# Mutating a minibinder against a Camelineae TF-B3 domain-containing protein

Target, the TF-B3 domain-containing protein: MVDTELYPDKPFDADSPWNILITLTPSDIGLSNMITFPKEIVENKMLPFLPDNFIGYLDFFDFDTEVVTTLTVKEDADGNFQFHGWSMVLQRKNYKTGDIIGFWSDAYNSRFNFQLLMIA

Starting minibinder: SRELEKAVRIIAEYLPQADAQYRRARHDRSPEARDFLELYERFSRDARAFLAGGARGPDGLERSRAALKTNSDLQFLFHRFIRSQR

All structures and binding effects here were computed, and only experiments could confirm them.

## Where helices 1 and 3 meet the target

The first variant, E13R with L68Q, was inferior to the starting design by the score. In helix 1, binder Glu13 had hydrogen-bonded to target Asn19 and rested against Phe49, while in helix 3, Leu68 had packed on the target's Tyr108. The variant had no reliable pose, so neither the charge reversal nor the loss of a hydrophobic side chain could be singled out.

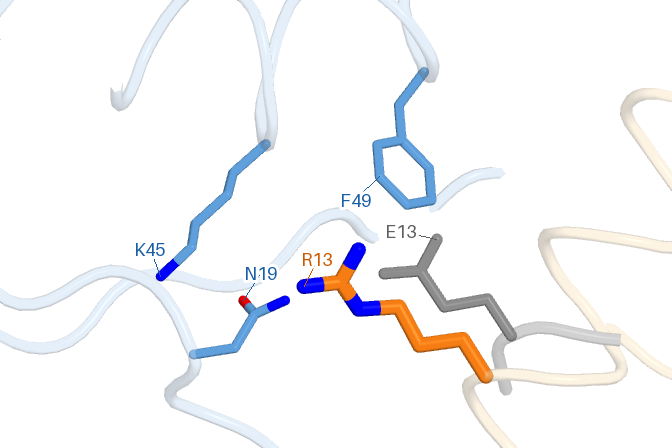
E13R near target Asn19, Lys45 and Phe49, with the old side chain gray, the new one orange and target residues blue. Each close-up shows one of several predicted models, with close polar atoms joined by dashes; the discussion ignores those that don't recur across predictions.

Combining R2L and F76L was predicted to weaken binding. Leucine could not replace binder Arg2's salt bridge to target Asp52, and Leu76 only grazed target Phe63 and Glu66, where phenylalanine had packed. The binder's Arg24 also lost its salt bridge to target Asp13. A new hydrogen bond from binder Lys6 to the target's Pro48 backbone apparently did not compensate.

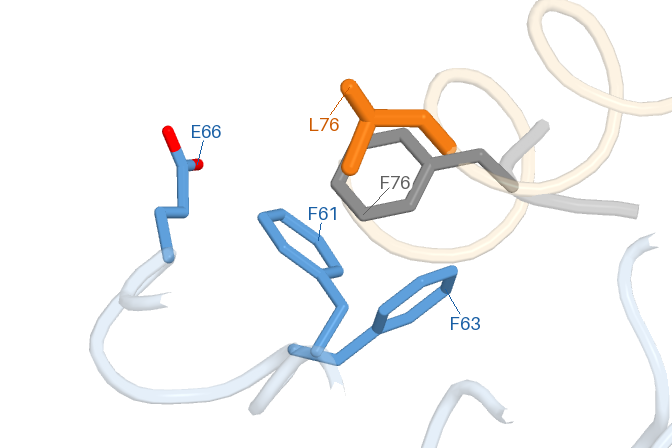
F76L beside target Phe61, Phe63 and Glu66.

Q75R alone was far inferior by the score. Binder Gln75 had lain against the target's Pro17 and Trp104, and with arginine the complex could not be modelled with confidence. A long, charged side chain was probably hard to accommodate against these rings.

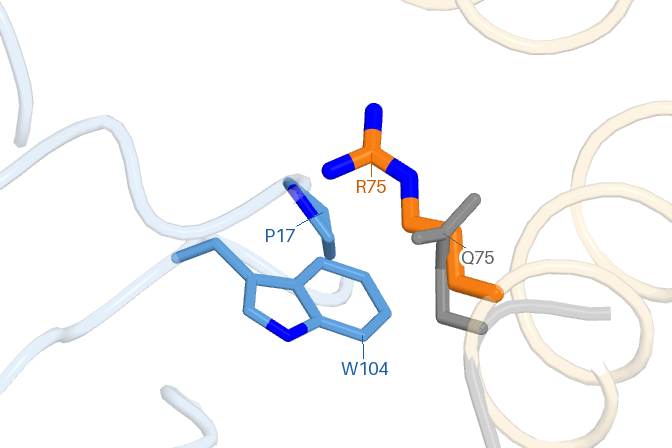
Q75R with target Pro17 and Trp104.

Q75M, at the same position, was predicted to weaken binding. Methionine kept the packing on target Pro17 and Trp104, and binder Gln17 gained a hydrogen bond to the target's Ser16 backbone. However, binder Ile10 and Tyr14 lost contact with target Ala107, and the Arg24 salt bridge disappeared. Hydrophobic packing alone seemed unable to reproduce glutamine's fit.

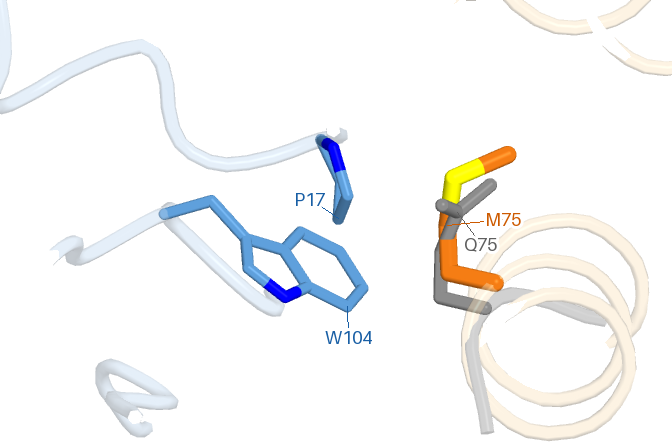
Q75M against target Pro17 and Trp104.

## The edges of the interface

By the score, R24Q was inferior to the parent, still the starting design. Binder Arg24 had both packed and formed a salt bridge with target Asp13, whereas neutral glutamine merely packed on Asp15. On this acidic loop, giving up the charge pair plausibly cost something that glutamine did not replace.

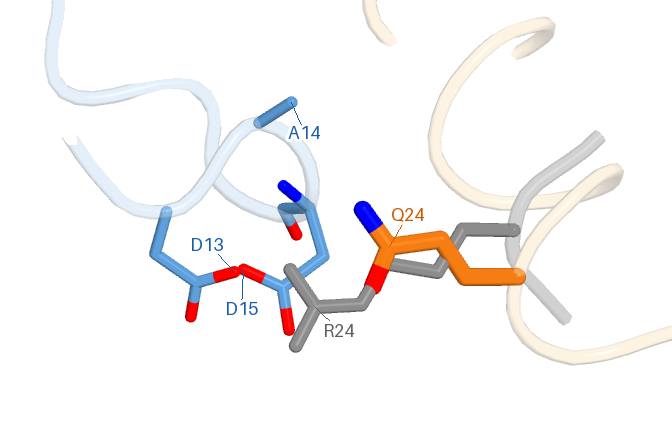
R24Q by target Asp13, Ala14 and Asp15.

Weaker binding was also predicted for R2V with R86F. Binder Arg86 had only brushed the target's N-terminal loop, and phenylalanine there packed on Leu6, but Val2 made no lasting contact. Both variants that removed binder Arg2's salt bridge to target Asp52 had now fared worse, suggesting that it helped, although each carried a second mutation.

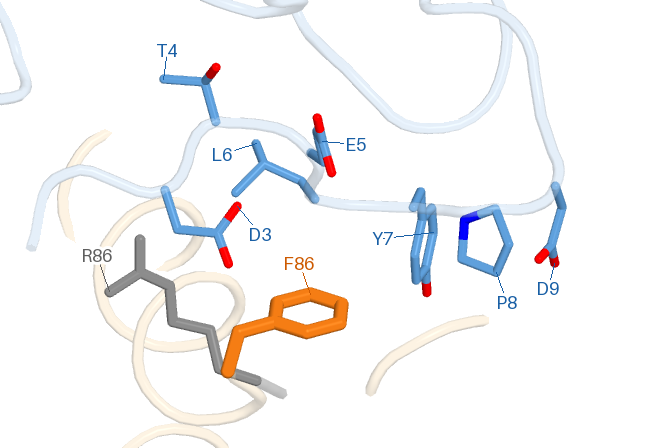
R86F along the target's N-terminal residues, including Glu5, Leu6 and Tyr7.

R86H left the score essentially unchanged, and the parent was kept. Histidine made no steady contact in place of arginine's glancing ones with target Glu5 and Tyr7 through Lys10. The binder's last residue therefore appeared to contribute little.

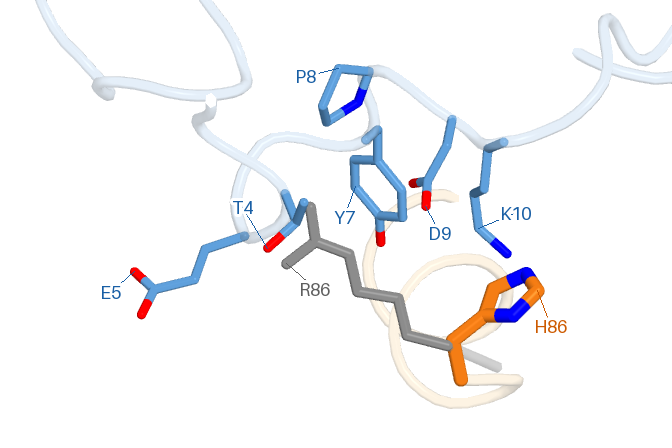
R86H near target Glu5, Tyr7, Pro8, Asp9 and Lys10.

The pair E13M and Q17M proved inferior by the score. Binder Met13 still packed on target Phe49 but could not make glutamate's hydrogen bond to Asn19. Binder Met17 packed on target Pro17 and Trp104, improving on glutamine's faint contacts. The lost polar interaction may have outweighed the added packing, though the mutations were not separated.

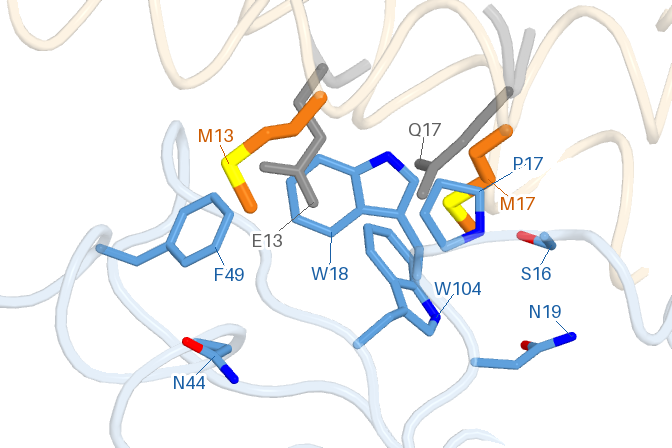
Q17M and E13M with target Pro17, Asn19, Phe49 and Trp104.

R24H together with L68M was predicted to strengthen binding, and this variant became the parent. Binder Met68 packed on target Ala107 as well as Tyr108, where leucine had reached only Tyr108. His24 gave up the salt bridge to target Asp13 and just skimmed Phe12. The pose shifted, and binder Ser72 lost its hydrogen bond to target Asn109. Flexible methionine may have fitted its surface better, but neither mutation was tested alone. The Asp13 salt bridge was evidently dispensable in this combination.

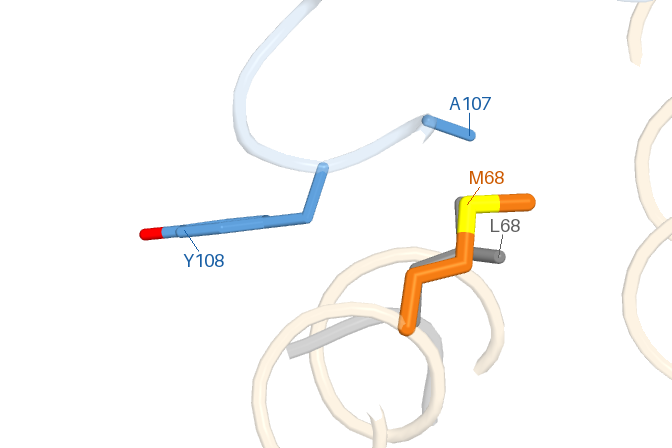
L68M beside target Ala107 and Tyr108.

## Around the target's Phe63 and Trp104

Y14S with Q75Y was predicted to weaken binding greatly, and no dependable pose emerged. Binder Tyr14 had packed on target Trp104 and hydrogen-bonded to the backbone of Ser105 and Ala107, while Gln75 had packed on target Pro17 and Trp104. Serine's short reach, crowding by the new tyrosine, or both could have been responsible.

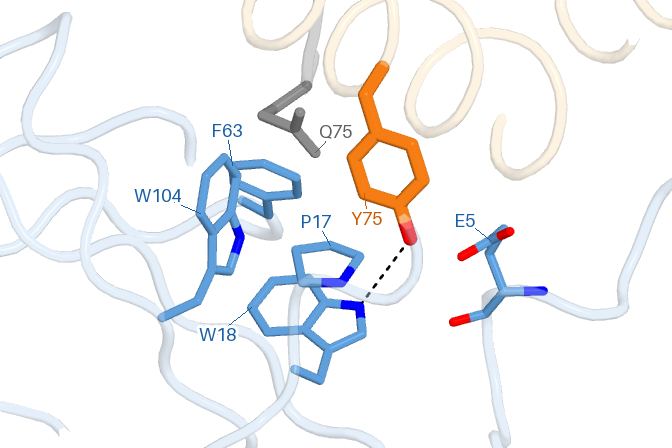
Q75Y among target Pro17, Trp18, Phe63 and Trp104.

F76M was superior by the score and was carried forward. Binder Phe76 had packed on target Phe63 and Glu66, whereas methionine packed only on Phe63, so the contacts did not readily explain the gain. Perhaps an unbranched, flexible side chain settled against that ring more comfortably than rigid phenylalanine or the shorter leucine tried earlier.

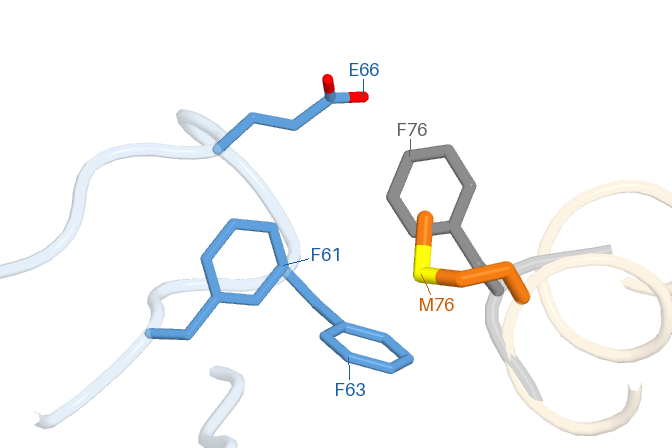
F76M next to target Phe61, Phe63 and Glu66.

A large loss of binding was predicted for S72K. Binder Ser72 had hydrogen-bonded to target Asp106, but lysine, despite its complementary charge, lay against Tyr108 and Asn109 instead. The binder shifted: its Gln21 and Phe78 came onto target Pro17, while Gln75 left that residue and Tyr14 left target Trp104. The site probably had room only for a small side chain.

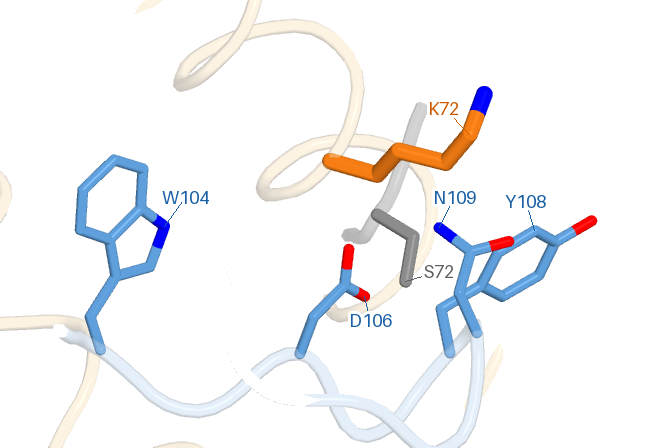
S72K with target Trp104, Asp106, Tyr108 and Asn109.

The variant carrying N71D and F78L was far inferior by the score. Binder Asn71 had lightly touched target Trp104, and aspartate made no steady contact. Binder Phe78 had packed on target Asp15, while leucine only grazed Ser16 and Pro17. In the shifted pose, binder Tyr14 gained contacts with target Asn19 and Ser105 but lost its bond to the Ala107 backbone, and binder Met68 came off Ala107 and Tyr108. Either the smaller side chain or a new negative charge near an acidic target could have displaced the binder.

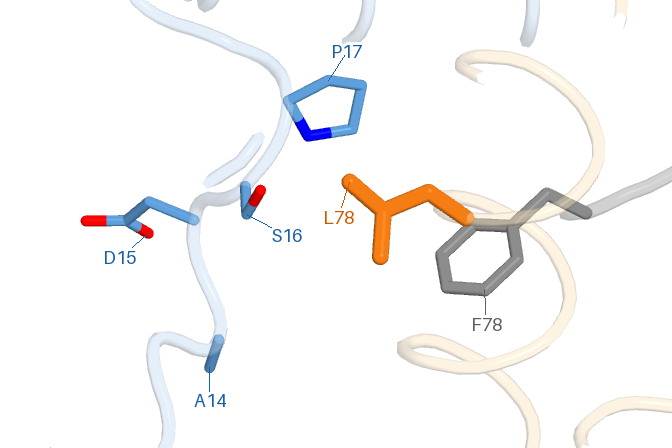
F78L by target Asp15, Ser16 and Pro17.

Y14Q made no appreciable difference to the score and was not kept. Unlike tyrosine, with its Trp104 packing and backbone hydrogen bonds, glutamine held no steady contact with the target. As the pose moved, binder Ile10 and Met68 left target Ala107 and binder Glu13 lost target Asn19, while binder Lys6 bonded to the target's Pro48 backbone. The contacts did not explain this tolerance. It hinted that Q75Y had done the damage in the earlier pair, although serine and glutamine need not behave alike.

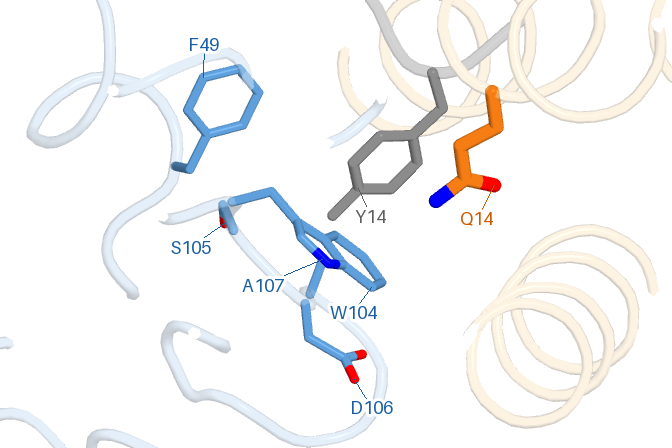
Y14Q with target Phe49, Trp104, Ser105 and Ala107.

## Helix 1 and the C-terminal end

On its own, E13R was predicted to weaken binding. In this parent, binder Glu13 formed a salt bridge with target Lys45 alongside its Asn19 hydrogen bond and Phe49 packing. Arginine kept only the packing and brought a positive charge near the lysine. Together with the variant containing E13M, this suggested a preference for an acidic side chain.

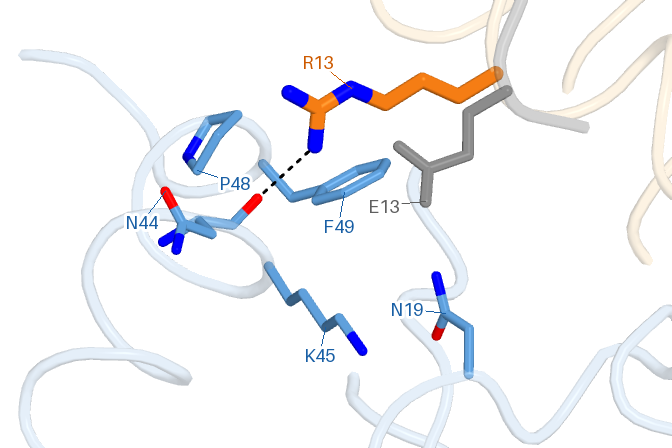
E13R near target Asn19, Lys45 and Phe49.

Q21M plus I82M gave a variant superior by the score, which became the parent. Binder Gln21 had made only slight contact with target Ser16 and Pro17, but methionine packed on Pro17 and Trp104. Binder Met82 reached target Tyr7, where isoleucine had made no lasting contact. The pose adjusted, moving binder Tyr14 off target Trp104 and onto Phe49 and Ser105, with a new hydrogen bond to Ser105. Binder Glu13 lost its bond to target Asn19, and binder Gln17 left target Pro17. Covering more nonpolar surface probably helped, though neither methionine's share was isolated.

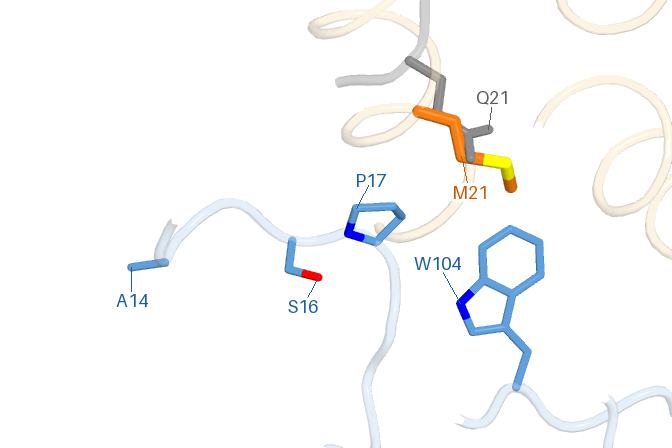
Q21M with target Ser16, Pro17 and Trp104.

R80K with R86E left predicted binding about the same, so the parent was retained. Neither arginine nor lysine at binder position 80 engaged the target steadily, and Glu86 lost arginine's faint contacts with target Glu5 and Leu6. Binder Arg83 gained a hydrogen bond to the target's Leu116 backbone without evident benefit. Both mutated positions seemed peripheral.

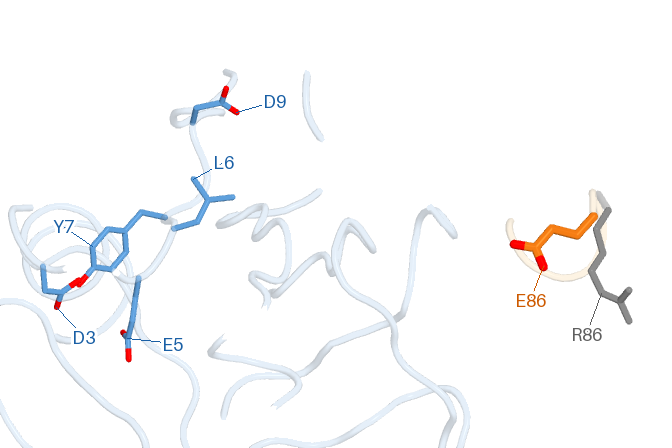
R86E near target Glu5, Leu6 and Tyr7.

## The interface as a whole

The best design carried Q21M, R24H, L68M, F76M and I82M. It was far superior to the starting design by the score, and its interface was predicted with confidence.

Final minibinder: SRELEKAVRIIAEYLPQADAMYRHARHDRSPEARDFLELYERFSRDARAFLAGGARGPDGLERSRAAMKTNSDLQMLFHRFMRSQR

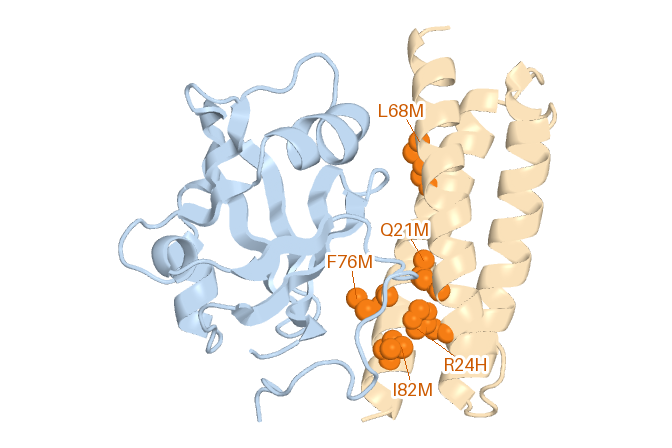
The final complex, with the target pale blue, the binder pale orange and the side chains that differ from the start as orange spheres.

The predictions favored a binder that covered the target's exposed rings with flexible hydrophobic side chains. Binder Met21 lay on target Pro17 and Trp104, Met68 on Ala107 and Tyr108, Met76 on Phe61 and Phe63, and Met82 on Tyr7, although only Met76 was shown to help alone. Binder Phe78, against target Pro17, Trp18 and Trp104, appeared worth keeping. Binder Ile10 and Tyr14 covered target Phe49 and Ala107, but position 14 also tolerated glutamine.

Between these patches, the predictions favored neutral polar residues of the right size. Binder position 72 suited a small serine, bonded to target Asp106 and Asn109. Position 75 suited glutamine, which in the final model hydrogen-bonded to target Asn113 and the Ser105 backbone, contacts that methionine's side chain could not supply. At the edges, the results supported Glu13 and, less directly, Arg2 paired with target Asp52, while binder positions 80 and 86 mattered little.

The clearest changes to avoid were long, positively charged side chains at binder positions 72 and 75, followed by charge reversal at 13. Tyrosine at 75, aspartate at 71 and leucine at 78 were also suspect, though each was tried only as part of a pair.